# Side-chain substitutions in a minibinder against a clostridial adenylyltransferase

The surface this binder covers combines helices bearing aromatic, aliphatic and charged side chains with loops that offer tyrosines, a tryptophan and exposed backbone. It belongs to a probable nicotinate-nucleotide adenylyltransferase from Clostridia. Every structure here, and every gain, loss or neutral effect, is computed rather than measured.

Target sequence: MINSDKIIGIMGGTFNPIHKGHTGIARCAYEQSDIDEILFMPSGTPAYKDNSPIVSATDRCNMVKLAIKPFDYMSLSTIETDRPGNTYTADTLAQIYDSYKKIYFIIGADSLLYIQDWYHPEYICSHCHLLCANRDNNSASVLIEQKHFLADKYGAVIDFIDVPELPYSSTDIRKKVAMGLSVKEDVGEEVEEYIKSRKLYV

Starting binder, 75 residues: SEEEAEAELRQRRILEFYRLYFRVKAALDIDAPGDPQPLSEEEFRALARETYELAKKVFGPEEVAELFAEVEEWM

Co-folded model of the target and the binder:
């Protein structure tokens, strides 16, 4: 079914687990743009990242669903976890490009600086609008130069959003859980209860 | 002016550095978003060393040490 009158924002990531940094960035993107709905898209398990302890796609999707429940403009999409093989953003955009009026892809400043090394960056840049979260404005001139490079080379359309300091890390959260420490302030009560009940990250 | 030309050159080297540096960091971080082409261990080590050498041309020794604290074991 085509939702051709909706403007969406894609929030990608492994979400292993999702935390308040992820929902905080998504909230800022929604508030600072004309996005109608934020789609959280957990990635499949990447084959090239060693035997890292990435929990199942089902568990990651369930945690996303719990974390985004308070926000009526956020939804889970399983499109990437349902696809076999390595997850590539260009493949996702090819699958959904005709379904929406406009697609924003929400990206961090760090990722914007190497997006030309992603799979088919020319396709990504021509099939969505990049919405870049910038925390500090410390590298504003570097990011402006990168924007001009991507626009010149790939025709990219890039806008910046302001995001407050969100000092959350899935790596730190996994370490806290392994140590028996509470992560409620990082992931929220329902996600913490899910992690405990499923015995994740132990 | 020569001062403006020098500042522009330095800025371009900083951009070049960060393009490489975040590619290196993404390869080490299972939580990093994105989907760059995979690197063999040899390719990663070569990239990390190249990035380190560029950093030394742009930053002071203390900055380089901080930037590469987590990367150093792979070089």
């Amino acid at each position: 079914m085509i939702n051709s009158d909706k403007i969406i924002g894609i929030m990608g990531g492994t979400f292993n687990p999702i935390h308040k940094g992820h929902t905080g960035i998504a909230r800022c993107a929604y508030e600072q743009s004309d996005i109608d709905e934020i789609l959280f898209m957990p990635s499949g398990t990447p084959a090239y990242k060693d035997n890292s302890p990435i929990v199942s796609a089902t568990d990651r999707c369930n945690m996303v669903k719990l974390a985004i429940k308070p926000f009526d403009y956020m939804s889970l999409s399983t499109i990437e976890t349902d696809r076999p093989g390595n997850t590539y953003t260009a493949d996702t955009l090819a699958q959904i490009y005709d379904s929406y009026k406009k697609i924003y892809f929400i990206i961090g400043a760090d990722s914007l600086l190497y997006i030309q090394d992603w799979y088919h960056p020319e396709y990504i840049c021509s099939h969505c609008h990049l919405l870049c979260a910038n925390r500090d404005n410390n590298s504003a001139s570097v990011l402006i130069e990168q924007k001009h490079f991507l626009a010149d080379k790939y025709g990219a359309v890039i806008d910046f959003i302001d995001v407050p300091e969100l000092p959350y890390s899935s790596t730190d959260i996994r370490k806290k859980v392994a140590m028996g420490l509470s992560v409620k302030e990082d992931v929220g009560e329902e996600v913490e209860e899910y992690i405990k009940s499923r015995k994740l990250y132990v | 002016s020569e001062e403006e030309a020098e500042a522009e050159l330095r800025q371009r080297r900083i951009l070049e550095f960060y393009r490489l540096y975040f590619r290196v960091k993404a390869a080490l971080d299972i939580d990093a978003p994105g989907d760059p082409q995979p690197l063999s261990e040899e390719e990663f080590r070569a990239l990390a060393r190249e990035t380190y050498e560029l950093a030394k041309k742009v930053f002071g020794p203390e900055e380089v040490a901080e930037l590469f604290a987590e990367v150093e074991e792979w070089m």

The binder's first helix lies along target Leu113, Tyr114, Val142 and Gln146. The loop that follows reaches target Lys49, Thr89, Trp118 and Arg174. Each step makes substitutions in the incumbent, the best design so far, and is judged against it.

## Step 1: R12L+R23P+P33A

R12L+R23P+P33A is predicted to destabilize the complex greatly. Binder Ala33 loses the backbone hydrogen bond that proline makes to target Tyr114, while position 12 stays peripheral. Binder Pro23 still rests against that tyrosine, but proline lacks an amide hydrogen and may strain the helix. Either of these changes could be responsible, and the start remains the incumbent.

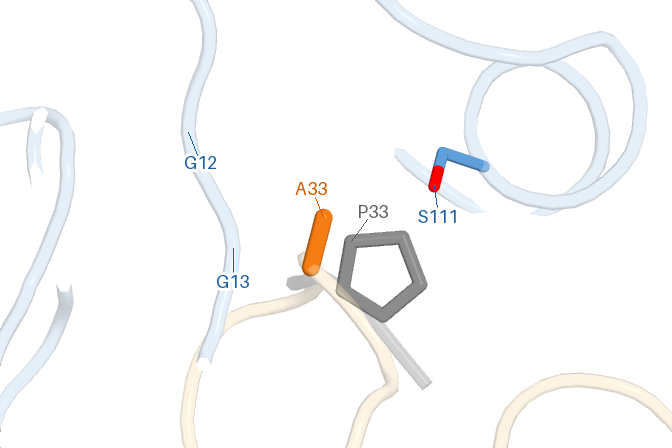
P33A near target Gly12, Gly13 and Ser111, with the old side chain gray, the new one orange and target residues blue. Throughout, dashed lines are the polar contacts of just the one model drawn; the description keeps to bonds found in a majority of the models.

## Step 2: A26G+G34L+D35S

The predicted outcome of A26G+G34L+D35S is a large loss of binding. In the incumbent, binder Ala26 sits against target Tyr114, and binder Asp35 hydrogen-bonds to target Thr89 and Tyr119. The variant cannot be placed reliably, so explanations are tentative: glycine may loosen the helix, and leucine may restrict the loop.

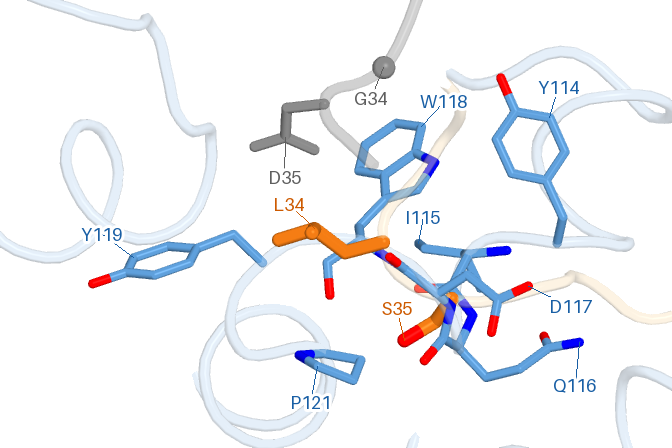
D35S and G34L, laid onto the earlier pose, with target Tyr114, Asp117, Trp118 and Tyr119.

## Step 3: D35S+Q37P

The D35S+Q37P variant is expected to engage the target about as strongly as the incumbent, which stays. Binder Ser35 gives up the aspartate's hydrogen bonds, but binder Pro37 and Pro36 now lean on target Tyr119 and Trp118, respectively. Packing against these rings may offset the lost polar contacts.

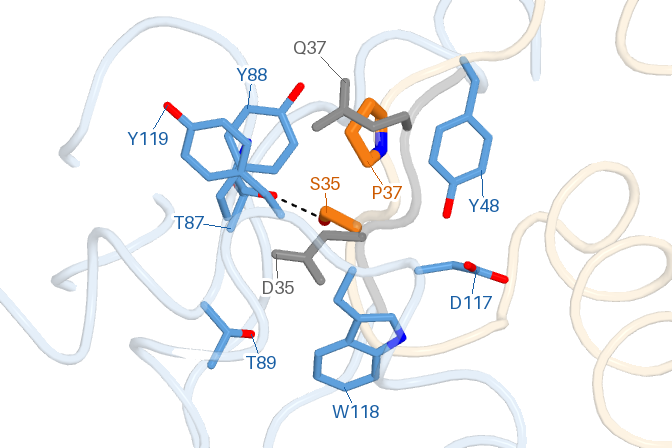
D35S and Q37P with target Tyr88, Thr89, Trp118 and Tyr119.

## Step 4: I14L

For I14L, the computed verdict is beneficial. On the binder's helix, Ile14 only grazes target Val142, whereas leucine settles against it; binder Gln11 also gains contact with target Glu145. Leucine branches farther from the backbone, which probably helps it reach the valine and also suits a helix. This variant becomes the incumbent.

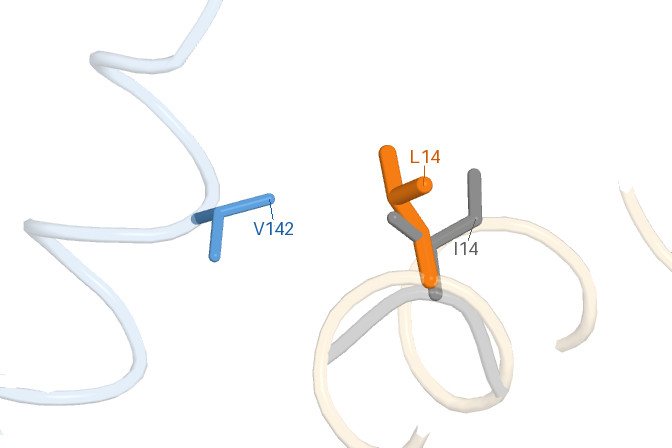
I14L beside target Val142.

## Step 5: F22Y+R23Y+P33D

The call for F22Y+R23Y+P33D is that predicted binding is sharply down. The binder shifts, and its residue 22 leaves target Asp110 and Leu113 for Tyr114. Binder Tyr23 keeps neither of the arginine's contacts with target Tyr114 and Asp117, and the backbone bond from binder residue 33 moves to target Thr14. With so much rearranged, no single substitution can be blamed.

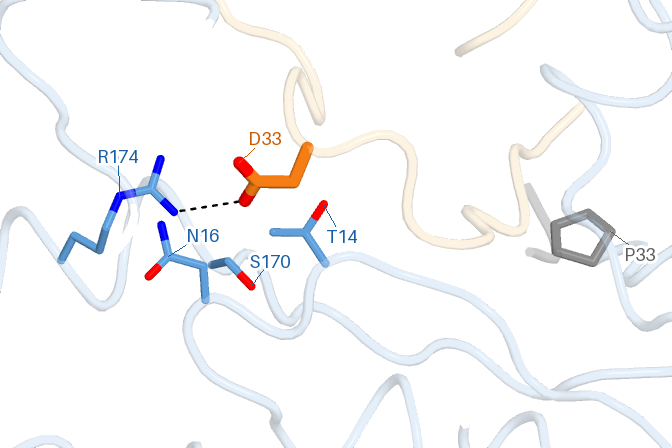
P33D, with the old binder laid onto the new pose, near target Thr14, Asn16, Ser170 and Arg174.

## Step 6: F22L+P36A

With F22L+P36A, modelled binding improves on the incumbent. Binder Leu22 covers target Asp110 and Leu113 as phenylalanine does, while binder Ala36 largely withdraws from target Tyr114. Nearby, the backbones of binder Ile30 and Ala32 gain hydrogen bonds to target Lys49, and binder Pro33 meets target Trp118. Removing a rigid proline may let the loop settle, though neither substitution is tested alone. Both carry forward.

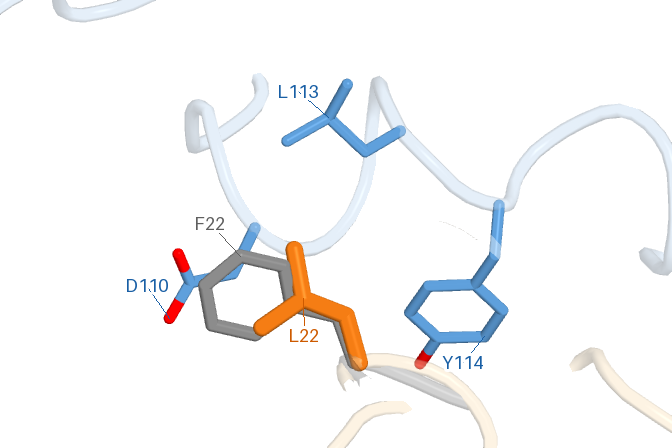
F22L with target Asp110, Leu113 and Tyr114.

## Step 7: L14M+D31S

L14M+D31S is predicted to destabilize the complex. Binder Asp31 hydrogen-bonds to target Thr171 and forms a salt bridge with target Arg174; the shorter, neutral serine does neither. Binder Met14 also makes only glancing contact with target Val142, so both sites may contribute.

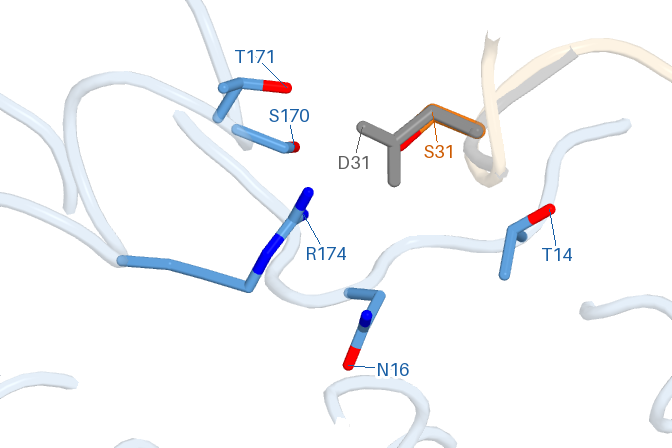
D31S with target Ser170, Thr171 and Arg174.

## Step 8: D31Y

The computed outcome of D31Y is a large loss of binding. No trustworthy pose emerges, but this lone substitution isolates binder position 31. Tyrosine removes the negative charge facing target Arg174 and is probably too bulky for the space beside target Thr171.

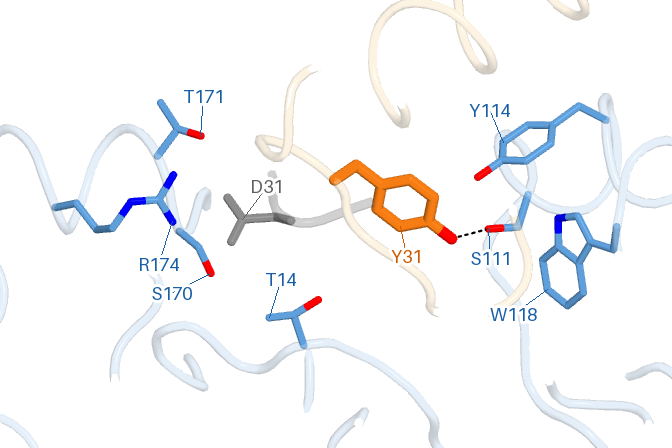
D31Y with target Tyr114, Trp118, Thr171 and Arg174.

## Step 9: R19G+D29T+A36T

The R19G+D29T+A36T variant is expected to engage the target far less strongly than the incumbent. Binder Gly19 forfeits a hydrogen bond to target Gln146 and contact with target Phe149, while binder residue 29 stays marginal. Binder Thr36 gains packing against target Tyr114, Asp117 and Trp118, yet the loop loses its backbone bonds to target Lys49. Added contact at one position need not help the whole interface.

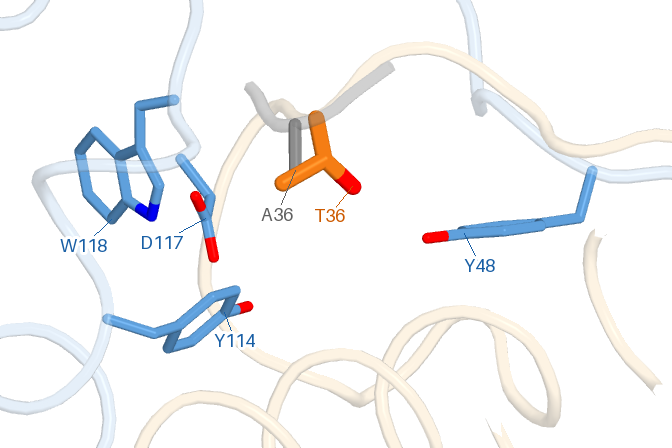
A36T with target Tyr48, Tyr114, Asp117 and Trp118.

## Step 10: L14E+D35P

For L14E+D35P, the computed verdict is strongly detrimental. Binder Glu14 abandons target Val142, plausibly because a charge suits that nonpolar spot poorly. Binder Pro35 touches target Thr87 in place of Thr89, Trp118 and Tyr119. Proline has neither a carboxylate nor an amide hydrogen with which to reproduce the aspartate's hydrogen bonds.

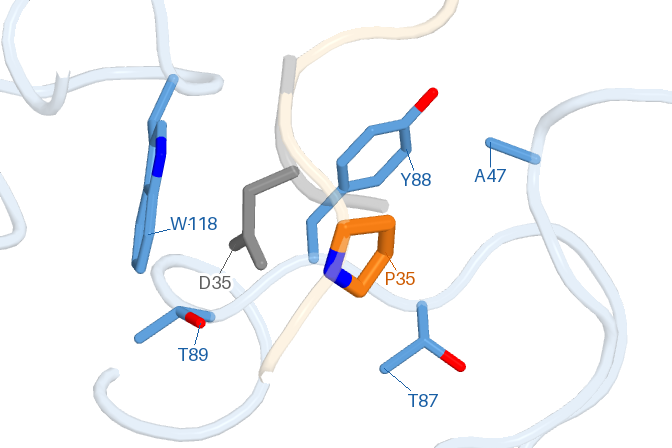
D35P with target Thr87, Tyr88, Thr89 and Trp118.

## Step 11: Q11R+R19Q+D35S

The call for Q11R+R19Q+D35S is that predicted binding is far down. All three original side chains make hydrogen bonds: binder Gln11 to target Ser141 and Glu145, binder Arg19 to target Gln146, and binder Asp35 to target Thr89. Disturbing helix and loop together may be too costly, but there is no dependable pose to confirm this.

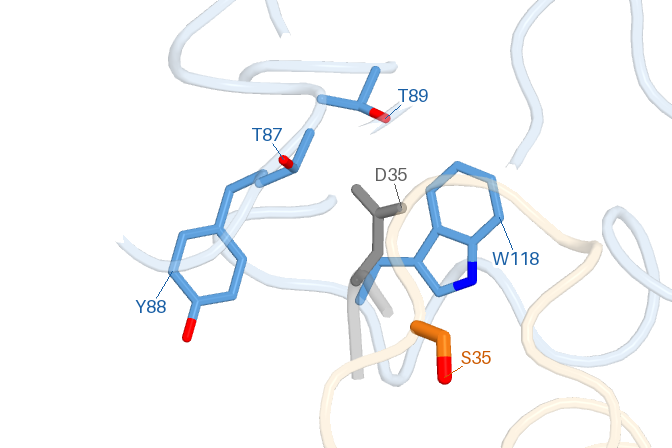
D35S with target Thr87, Tyr88, Thr89 and Trp118.

## Step 12: R19Q+L22F+M75L

With R19Q+L22F+M75L, modelled binding improves on the incumbent. Binder Gln19 keeps the hydrogen bond to target Gln146 while releasing target Phe149. The restored binder Phe22 covers target Asp110 and Leu113, and binder Leu75 makes no lasting contact with the target.

Binder Leu15 and Tyr18 gain packing against target Gln146 and Leu113, respectively, suggesting a better-seated helix. The credit cannot be divided, and all three substitutions carry forward. R19Q also appears in step 11, a reminder that a group's outcome does not settle each member's worth.

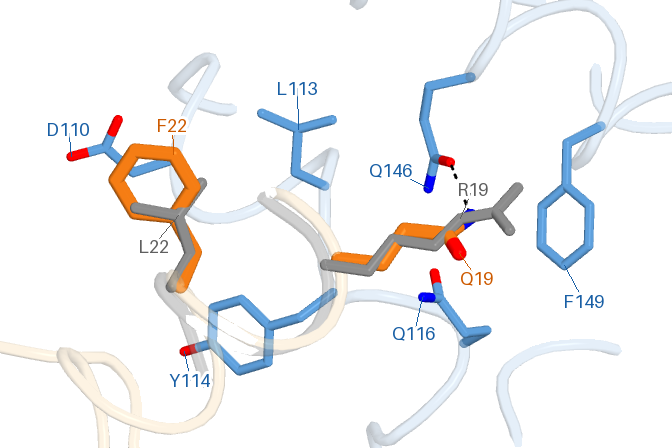
R19Q and L22F with target Asp110, Leu113, Gln146 and Phe149.

## Step 13: D31Q+P38I

D31Q+P38I is predicted to destabilize the complex. Binder Gln31 finds hydrogen bonds to target Asn16 and Ser52 but loses the salt bridge to target Arg174. Its neighbour, binder Ile30, lets go of target Lys49, Pro53 and Arg174. Because binder Ile38 preserves contact with target Tyr48, position 31 is the likelier cause.

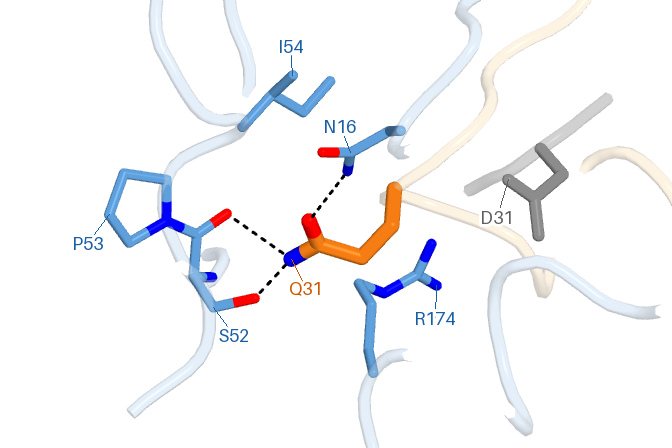
D31Q, with the old binder laid onto the new pose, near target Asn16, Ser52, Pro53 and Arg174.

## Step 14: Q11K+R23L+D31A

The predicted outcome of Q11K+R23L+D31A is a large loss of binding. The variant has no reliable placement, leaving only the old contacts as a guide. Binder Gln11 hardly meets the target in this incumbent, so removing the Asp31 salt bridge, or the contact of binder Arg23 with target Tyr114 and Asp117, probably matters more.

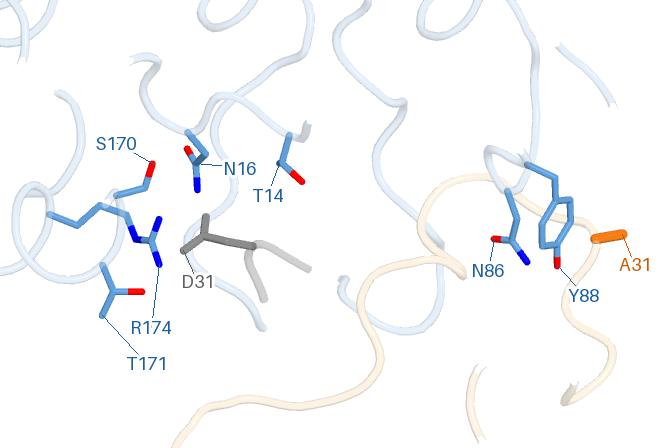
D31A, laid onto the earlier pose, with target Ser170, Thr171 and Arg174.

## Step 15: R12K+I30L

The R12K+I30L variant is expected to engage the target about as strongly as the incumbent, which stays. Binder residue 12 has no persistent contact in either form. Binder Leu30 keeps the backbone bond to target Lys49 and the packing against target Ser52 and Pro53, exchanging target Arg174 for Ile54. Either branched hydrophobic residue seems to fit.

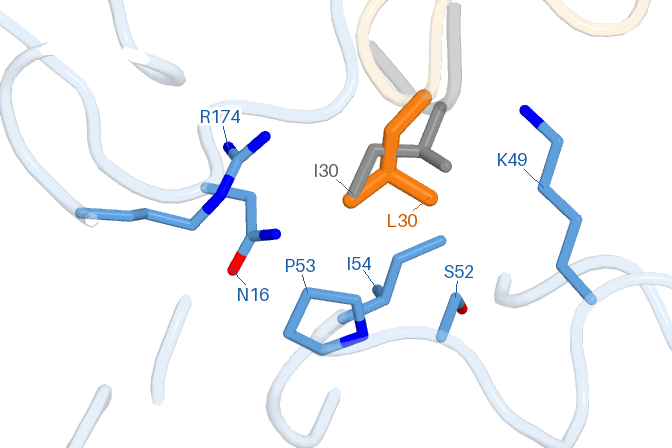
I30L with target Lys49, Ser52, Pro53, Ile54 and Arg174.

## Step 16: L14M+Y18L+I30D

For L14M+Y18L+I30D, the computed verdict is detrimental. Binder Met14 and Leu18 retain their positions' target partners, but binder Asp30 keeps only target Pro53. The loop also loses its backbone bonds to target Lys49 and its contact with target Tyr48. A carboxylate probably replaces isoleucine's nonpolar surface poorly, though it is not tested alone.

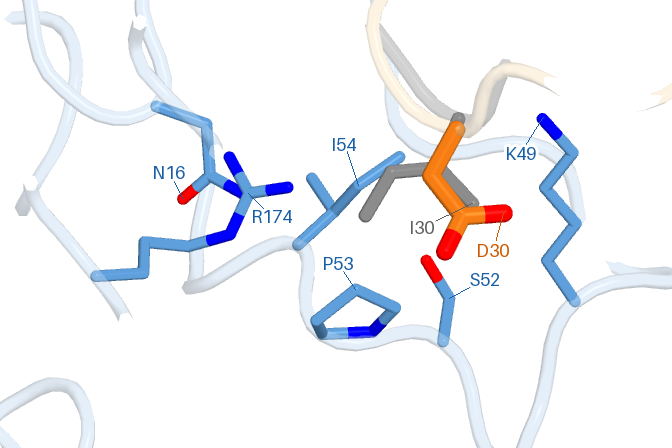
I30D with target Lys49, Ser52, Pro53 and Arg174.

## The resulting design

The best design is the step 12 variant, which differs from the start by I14L+R19Q+P36A+M75L. It is predicted to bind far better than the start, and its interface is modelled with confidence.

Final sequence: SEEEAEAELRQRRLLEFYQLYFRVKAALDIDAPGDAQPLSEEEFRALARETYELAKKVFGPEEVAELFAEVEEWL

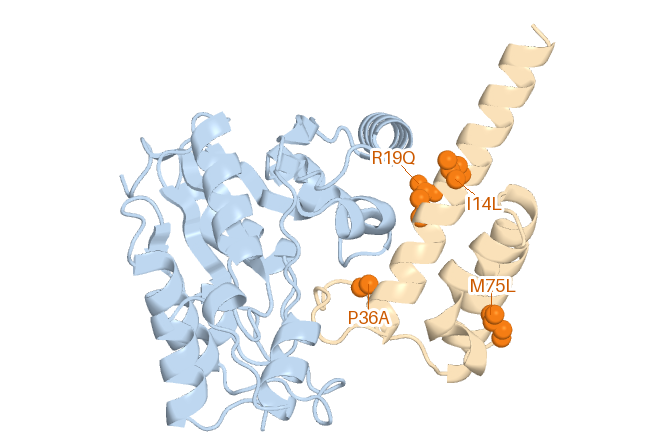
The whole final complex, with the target pale blue, the binder pale orange and side chains that differ from the start as orange spheres.

## What this target wants from a binder

Along the binder's helix, the predictions favor nonpolar packing flanked by polar partners. Leucine at position 14, against target Val142, is the only gain traced to a single substitution. Binder Tyr18 and a phenylalanine or leucine at 22 cover target Leu113. Glutamine or arginine at 19 hydrogen-bonds to target Gln146, and binder Arg23 and Ala26 rest on target Tyr114.

In the binder's loop, they favor aspartate at 31, facing target Thr171 and Arg174; every variant replacing it fares worse. They also favor isoleucine or leucine at 30, proline at 33 against target Trp118, and a backbone able to bond to target Lys49, perhaps helped by alanine at 36. Binder Asp35 links to target Thr89 and Tyr119, although serine is tolerated alongside Q37P.

The predictions argue most directly against tyrosine at binder position 31. On the weaker evidence of combined substitutions, they also disfavor negative charge at 14 or 30, glycine or proline in the contacting helix, replacement of Pro33, and proline at 35.